# Antibody mutations at the interface with ribosomal protein uL23

The target is large ribosomal subunit protein uL23: MNTAQATKIIIRPYITEKTFALIEKDARICFIVDTESNKNMIKEAIKTLYEEDAIDINTARTISGKKAFVKFETVEKARDLATKIGML

The starting antibody Fv, numbered sequentially along each chain: VH: QVQLVQSGAEVKKPGSSVKVSCKASGGSIRYHVNHWVRQAPGQGLEWMGGIFTLWDKTDYNQRFKGRVTITADESTSTAYMELSSLRSEDTAVYYCARLHIFYLEGDDGDYWGQGTLVTVSS VL: DIVMTQTPLSLSVTPGQPASISCRSSQSVVDPTGVNKLHWYLQKPGQSPQLLIYFASNRYSGVPDRFSGSGSGTDFTLKISRVEAEDVGVYYCMQADKITLTFGQGTKLEIK

Predicted structure:
């Protein structure tokens, strides 16, 4: 998977008080993802874009779009990635 | 709802320091950025800096040349701004603010303190 | 450093007439997701600033629909379709990037 394909899968971070709390409580970052993506595609896109391994992925369809709750190995890794991707 | 309440007006001499407080009542400051914005008499708004409490991450306007220090105390829900080496041109109203725009998807409000007048005179 | 430039710096408007304020940034205010990080504030006399428009075109809660924002990239406009006496004050565009904020110089709106 190349960067152009991955960018079509991982659309943007979903930034709320609750999703910041998920970073601290469960090492998870919430993304808005392409509606046709599956967990395997999302995992591969995360690796392509950020060079990080998703250890678990939950998805949900919502009014705001398809959300992916992506867990990383540690809270510290999730914080560092959140900073790099512009959540802060 | 959240209310930002600032400390009272101060009169200071040149060369001294001032520390202004901003208490958030009705909510936690843990997951928020507290900004400080000042306004000299008859002048526009000038951003001084801000702090994201959760990560203790600060950013400052370089125009203050390291004279400003911003801190937050989650246990008292209070943010602080300290401005050192005061000059007459630091006479201004100092506002704290917590902005709606920080959360793209949330329903959080846009909150400003009442302002704190700091007068620097000899 | 980003610079936000407003024009005009002062407006005198007859009640019921439209008003338009321009804000230009020295560099694009679009984030990687395509969102324009440009906002408009009003400071009424003797008051703290209040949010009018966020992300270029979204009206904040309680803001009358006579206020509208438009533009993208570096050029932004705030319009008031019919100015009322309560609209008197200083209007600021503001760019926000992460923690950093940058205000324009302000545009003073007065009633003729």
């Amino acid at each position: 998977m190349n960067t152009a394909q991955a960018t079509k899968i991982i659309i943007r971070p979903y930034i709320t008080e609750k999703t910041f709390a998920l970073i601290e409580k469960d090492a998870r970052i919430c993304f808005i993802v392409d509606t046709e993506s599956n967990k395997n595609m999302i995992k591969e896109a995360i690796k392509t874009l950020y060079e990080e391994d998703a250890i678990d992925i939950n998805t949900a369809r919502t009014i705001s779009g398809k959300k992916a709750f992506v867990k990383f190995e540690t809270v510290e890794k999730a914080r560092d990635l959140a900073t790099k991707i512009g959540m802060l | 709802q959240v209310q930002l309440v600032q400390s009272g007006a101060e009169v200071k001499k040149p060369g001294s320091s001032v520390k202004v407080s901003c208490k958030a009542s009705g909510g936690s400051i843990r997951y928020h950025v507290n900004h400080w914005v000042r306004q000299a008499p008859g002048q526009g708004l000038e951003w001084m800096g801000g702090i994201f409490t959760l990560w203790d991450k600060t950013d400052y306007n370089q125009r203050f040349k390291g004279r400003v220090t911003i801190t937050a105390d989650e246990s008292t829900s209070t943010a602080y701004m300290e401005l050192s080496s005061l000059r007459s041109e630091d006479t201004a109203v100092y506002y704290c603010a917590r902005l709606h725009i920080f959360y793209l998807e949330g329903d959080d409000g846009d909150y400003w303190g009442q302002g704190t007048l700091v007068t620097v005179s000899s | 450093d980003i610079v936000m430039t407003q024009t005009p710096l002062s407006l005198s408007v007859t009640p019921g007439q439209p008003a338009s304020i321009s804000c230009r940034s020295s560099q694009s205010v679009v984030d990687p997701t395509g969102v324009n990080k440009l906002h408009w504030y009003l400071q009424k006399p003797g008051q703290s600033p209040q949010l009018l428009i966020y992300f270029a075109s979204n009206r904040y809660s309680g803001v009358p629909d006579r206020f509208s924002g438009s533009g993208s990239g570096t050029d932004f406009t705030l319009k008031i379709s019919r100015v009322e006496a309560e609209d008197v004050g200083v209007y600021y565009c503001m760019q926000a990037d992460k923690i950093t904020l940058t205000f324009g110089q302000g545009t003073k709106l007065e009633i003729k």

All structures and binding effects here are computed predictions, not measurements.

## CDR-H2 and CDR-H3

VH F52 rests against target F20 and L88. VH E105 forms a salt bridge with target R12, touches Y14 and T16, and pairs its backbone with that of I15. Does VH F52Y+E105D raise predicted binding?

Result: It doesn't; it lowers it sharply. The complex cannot be modelled reliably, so no contacts tell us which mutation is responsible. The starting design remains the parent, the best design so far and the base for further mutations.

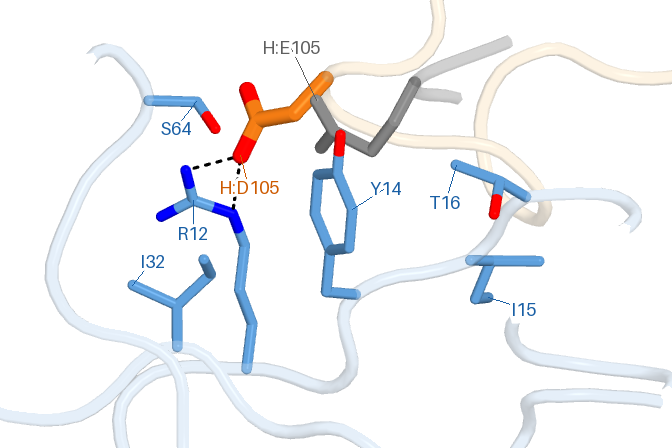
VH E105D near target R12, Y14, I15 and T16, with the old side chain gray, the new one orange and target residues blue. The close-ups each come from a single predicted structure, whose polar contacts are dashed; only those that persist from model to model count as bonds in the text.

Now keep VH F52 and change only the glutamate that pairs with target R12. Is VH E105D alone predicted to be better, worse or a tie?

Result: Better, and it becomes the parent. The aspartate loses target T16 but keeps the other contacts and adds a hydrogen bond to the I15 backbone. Shorter by one methylene, it seems to fit this pose well. The comparison also points to VH F52Y as the earlier problem, perhaps because its hydroxyl suits a nonpolar patch poorly.

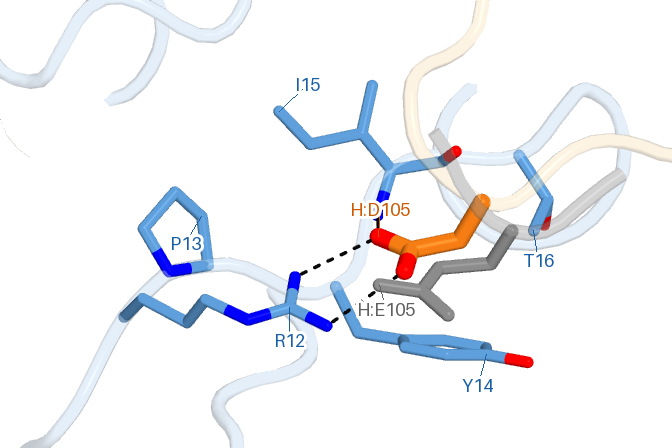
VH E105D beside target R12 through T16.

## The VL loops and the middle of CDR-H3

VL K37 has no lasting contact with the target. Does VL K37R retain, exceed or fall short of the parent's predicted binding?

Result: It retains it. Arginine keeps the positive charge and finds no steady partner either, which probably explains the tie. The lysine stays.

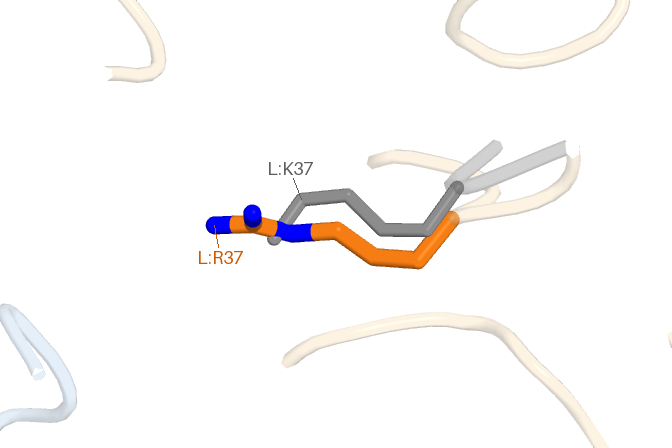
VL K37R, with no target residue close enough to draw.

VH L104 lies against target I15. Does the larger side chain of VH L104W raise predicted binding?

Result: It doesn't; it lowers it, and the leucine stays. In this setting tryptophan still reaches only target I15, so its bulk brings no new partner. The contacts alone do not explain the drop.

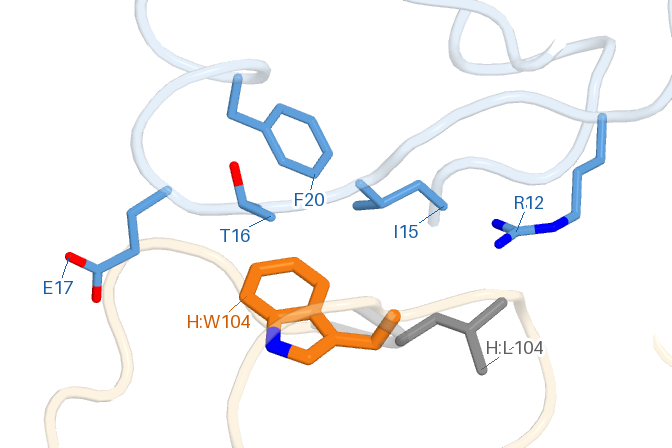
VH L104W with target R12, I15, T16, E17 and F20.

In the parent, VH F102 touches target L88. How would you tag VH F102P: better, worse or a tie?

Result: A predicted tie, so the parent stands. Proline makes no steady target contact, and the antibody shifts: VH I101 reaches target L88, while VH L54 moves from target E24 to F20. The phenyl ring appears dispensable, possibly because its neighbour covers for it.

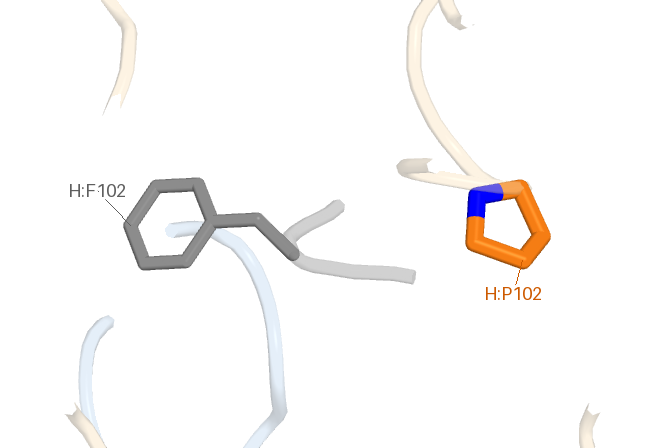
VH F102P, with the old binder laid onto the new pose and no target residue near enough to draw.

VH D105 holds target R12, Y14 and I15. VL D97 has no steady partner, while VL K98 touches target L88 and hydrogen-bonds to its backbone. Does VH D105E + VL D97R+K98G match, exceed or fall short of the parent's modelled binding?

Result: It falls short and is set aside. In a shifted pose, VH E105 hydrogen-bonds to target Y14 and keeps the I15 backbone pairing, but the R12 salt bridge is gone. VL R97 finds no partner, and VL G98 only grazes target T83. The lost polar contacts may matter, though no single mutation can be blamed.

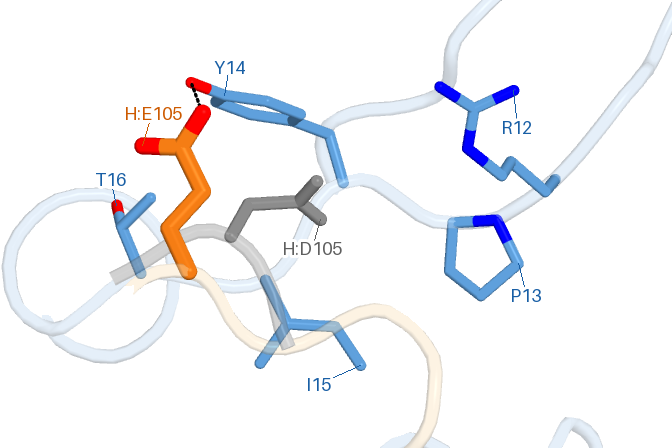
VH D105E alongside target R12 through T16.

Return to VH L104 and its contact with target I15. Does VH L104M strengthen predicted binding?

Result: It doesn't; binding is flat, and the parent is unchanged. Methionine also leans on target I15, so a flexible hydrophobic chain of similar size seems to do the same job.

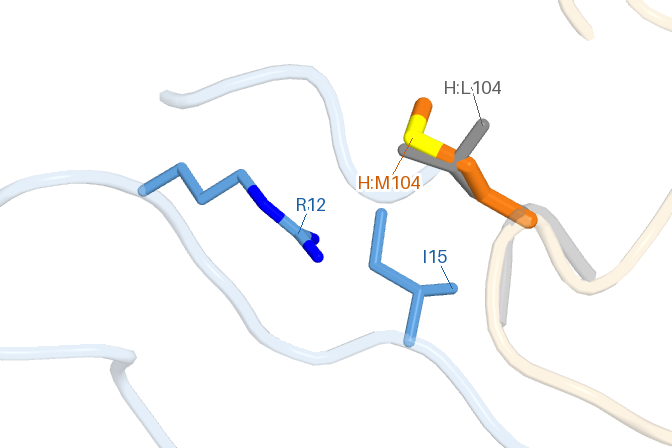
VH L104M near target R12 and I15.

## The VH loops along target I15 to E24

VH Y103 spreads across target I15, T16, E17 and F20. VH D105 engages target R12, Y14 and I15, and VH G106 brushes target I15 and T16. Is VH Y103V+D105I+G106S better, worse or a tie?

Result: Far worse in the prediction, with no dependable pose, and it is dropped. Removing a broad ring, a charge and glycine's flexibility could each disturb the loop, but their effects cannot be separated here.

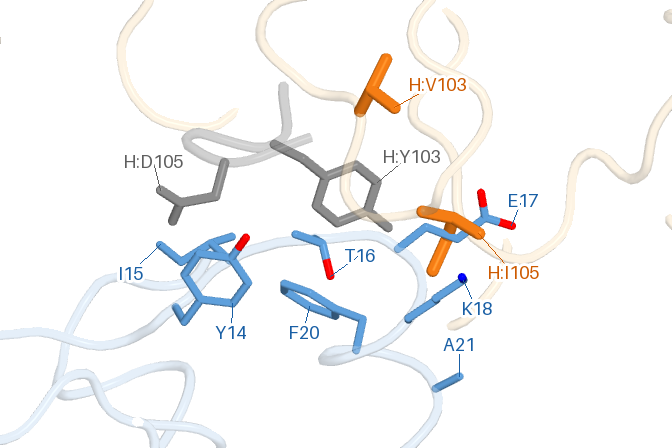
VH D105I and Y103V laid onto the parent's pose, with target Y14 through K18, F20 and A21.

VH L54 touches target E24, while VH W55 hydrogen-bonds to that glutamate and lies against target F20, R79 and L88. VH Y103 covers target I15 to E17 and F20. Does VH L54Y+W55Y+Y103S retain, exceed or fall short of the parent's predicted binding?

Result: It falls far short and is not kept. The placement is too uncertain to read contacts from. Plausibly, shrinking two aromatic side chains around target F20 removes too much packing, although the tyrosine at VH 54 could also interfere.

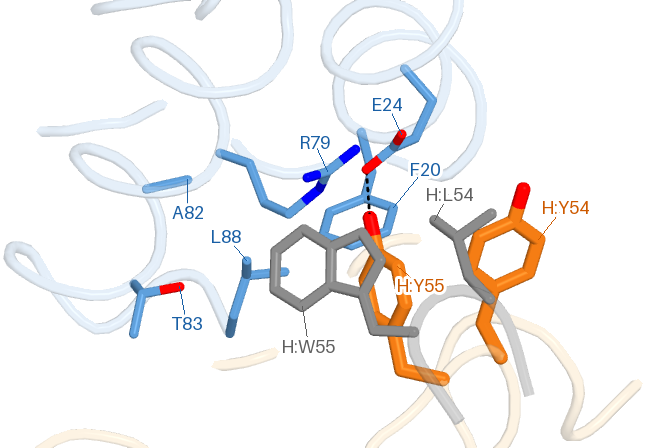
VH W55Y and L54Y with target F20, E24, R79 and L88.

What if only VH Y103 changes, over that same stretch of target I15 to E17 and F20? Does VH Y103M raise computed binding?

Result: It doesn't; binding is level, and the tyrosine stays. Methionine reaches the same target residues, with some rearrangement nearby, including a backbone hydrogen bond from VH G106 to target I15. In this pose, reach and nonpolar surface may matter more than aromaticity. That would fit the poor showing of the designs carrying the shorter valine or serine.

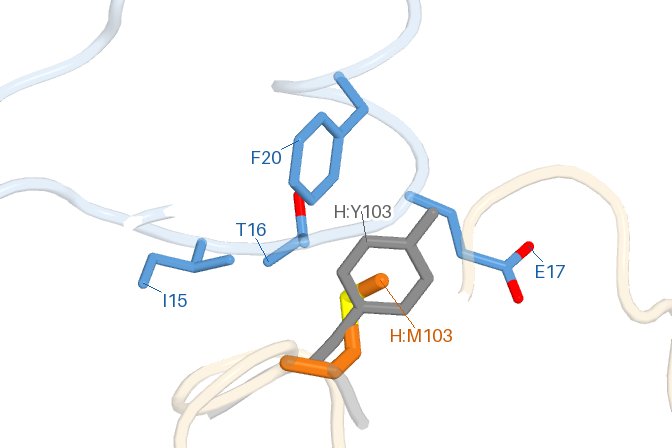
VH Y103M against target I15, T16, E17 and F20.

## Around target I15 and the C-terminal tail

VH L104 contacts target I15, and VL K98 meets target L88 through packing and a hydrogen bond. Would you call VH L104H + VL K98G better, worse or a tie?

Result: Better, by prediction, and both mutations pass into the new parent. Histidine keeps the target I15 contact, while glycine hardly reaches L88. VL K37 now hydrogen-bonds to the backbone of target G86, and VH D105 gains packing against target I15. Removing the lysine may let VL settle differently along the tail, but neither mutation is tested alone.

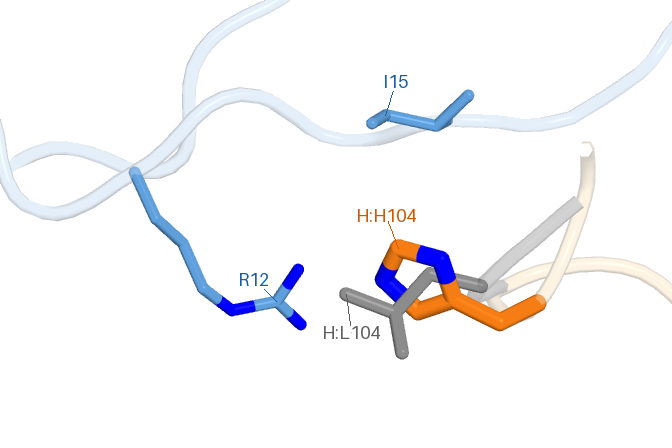
VH L104H beside target R12 and I15.

VH F52 and F102 both touch target L88, and VH F52 also meets target F20. Does VH F52G+F102T keep, exceed or fall short of this parent's predicted binding?

Result: It falls far short, so both rings stay. Glycine only skims target L88, threonine has no steady contact, and the pose moves. Since VH 102 has already tolerated losing its ring, the missing hydrophobic surface at VH 52 is the likelier cause.

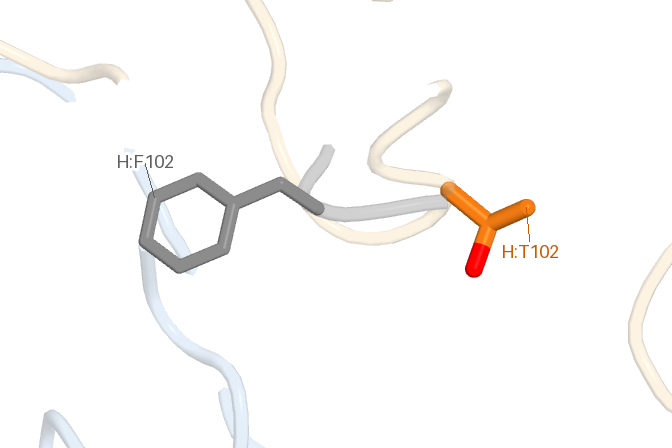
VH F102T, with the old binder laid onto the new pose and no target residue within drawing range.

VH F102 rests on target L88, VH D105 bonds to target R12, Y14 and I15, and VL D31 lightly touches target I85 and G86. Does VH F102K+D105E + VL D31N raise predicted binding?

Result: It doesn't; binding is about the same, and the parent stands. VH K102 lies along target I15, M87 and L88 and hydrogen-bonds to the M87 backbone, while VL N31 bonds to the backbone of target I85. However, the salt bridge to target R12 disappears, as does a hydrogen bond from VH H32 to target E17. Gains and losses may cancel.

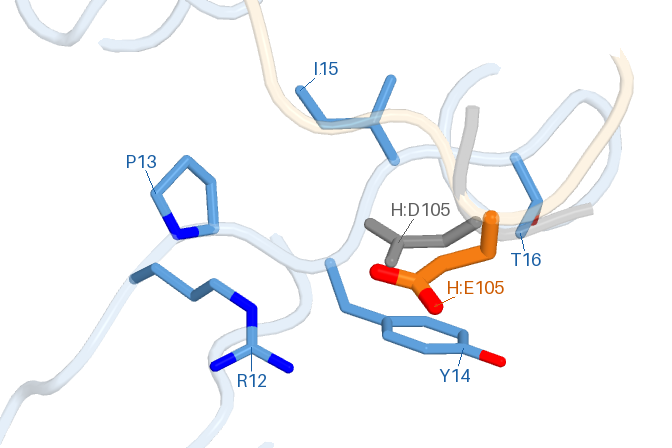
VH D105E facing target R12 through T16.

## The CDR-H3 loop

VH I101 has no stable target contact, VH H104 touches target I15, and VH D105 holds target R12, Y14 and I15. Is VH I101V+H104W+D105E better, worse or a tie?

Result: Better in the prediction, and it becomes the parent. The pose shifts, bringing VH V101 onto target M87 and L88, and VH W104 across target I15, E17 and F20. VH E105 lacks the salt bridge but touches target Y14 and T16 and keeps the I15 backbone pairing, while VH Y103 now reaches target R12.

Tryptophan at VH 104 lowers predicted binding in the earlier parent, where it meets only target I15. Its value therefore probably depends on its neighbours and the pose, and the credit belongs to the combination.

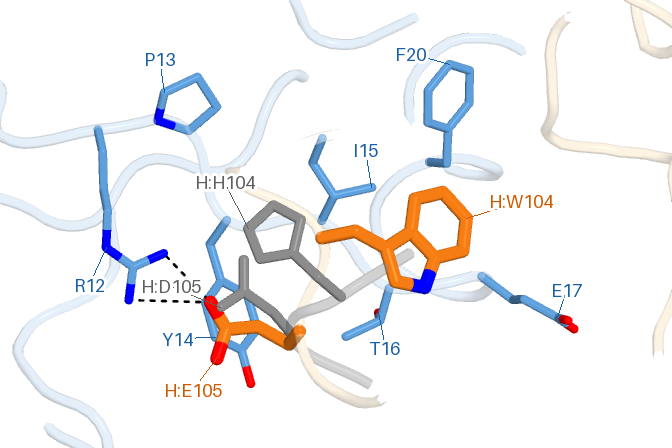
VH D105E and H104W with target R12 through E17 and F20.

In this parent, VH F102 has no steady contact with the target. Does VH F102P retain, exceed or fall short of the parent's predicted binding?

Result: It exceeds it and is carried forward. Proline has no steady partner either, but VH E105 gains a hydrogen bond to target Y14. VL T33 trades its hydrogen bond with target Y50 for packing, and VH V101 loses target L88. These small exchanges do not clearly explain the gain. Proline restricts the backbone and may favor this loop's shape, a benefit not seen in the earlier parent, where it ties.

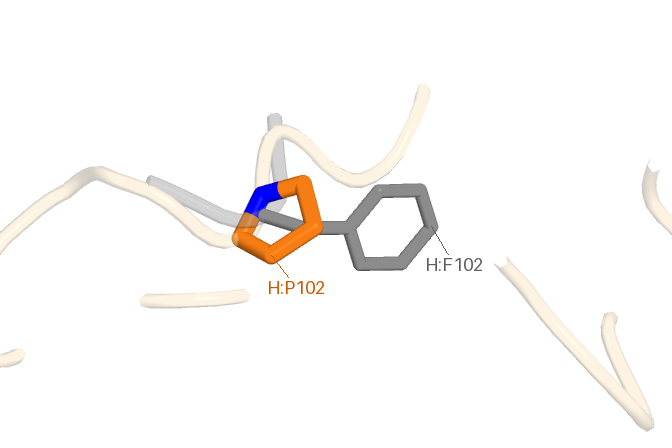
VH F102P, with no target residue close enough to show.

## The whole interface

This last design is the best overall, with far better predicted binding than the start: VH: QVQLVQSGAEVKKPGSSVKVSCKASGGSIRYHVNHWVRQAPGQGLEWMGGIFTLWDKTDYNQRFKGRVTITADESTSTAYMELSSLRSEDTAVYYCARLHVPYWEGDDGDYWGQGTLVTVSS VL: DIVMTQTPLSLSVTPGQPASISCRSSQSVVDPTGVNKLHWYLQKPGQSPQLLIYFASNRYSGVPDRFSGSGSGTDFTLKISRVEAEDVGVYYCMQADGITLTFGQGTKLEIK

It carries VH I101V+F102P+L104W + VL K98G, and VH 105 is glutamate again.

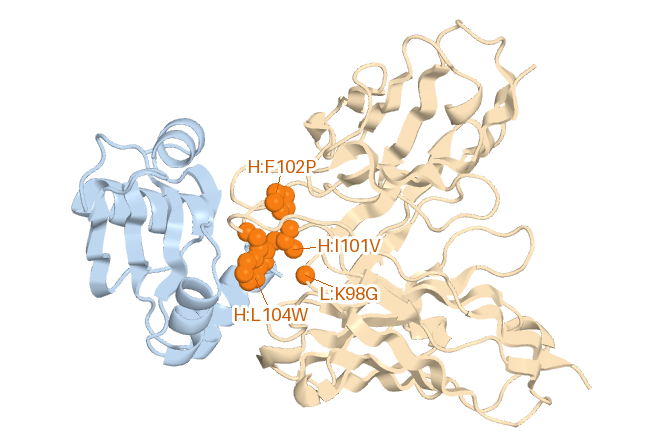
The final complex, with the target pale blue, the binder pale orange and side chains that differ from the start as orange spheres.

So what does this target want? The predictions favor hydrophobic cover over target F20 and L88, supplied by VH Y31, V33, F52, L54 and W55, with the tryptophan also hydrogen-bonding to target E24. Along target R12 to E17, they favor large side chains at VH 103 and 104, an acidic residue at VH 105, and backbone pairing with target I15. Aspartate does better at VH 105 in the starting context, but the best design uses glutamate without the salt bridge.

Tryptophan at VH 104 is favored only in company, here with valine at VH 101 and glycine at VL 98, and proline at VH 102 helps in that same setting. VL completes the interface, with P32 and T33 against target Y50 and VL K37 bonded to the backbone of target I85.

The predictions argue against tyrosine or glycine at VH 52, short side chains at VH 103, and replacing VH L54 and W55 together, though each warning comes from designs with several mutations. They also favor judging each CDR-H3 mutation alongside its neighbours, since the same side chain can fare differently in another parent.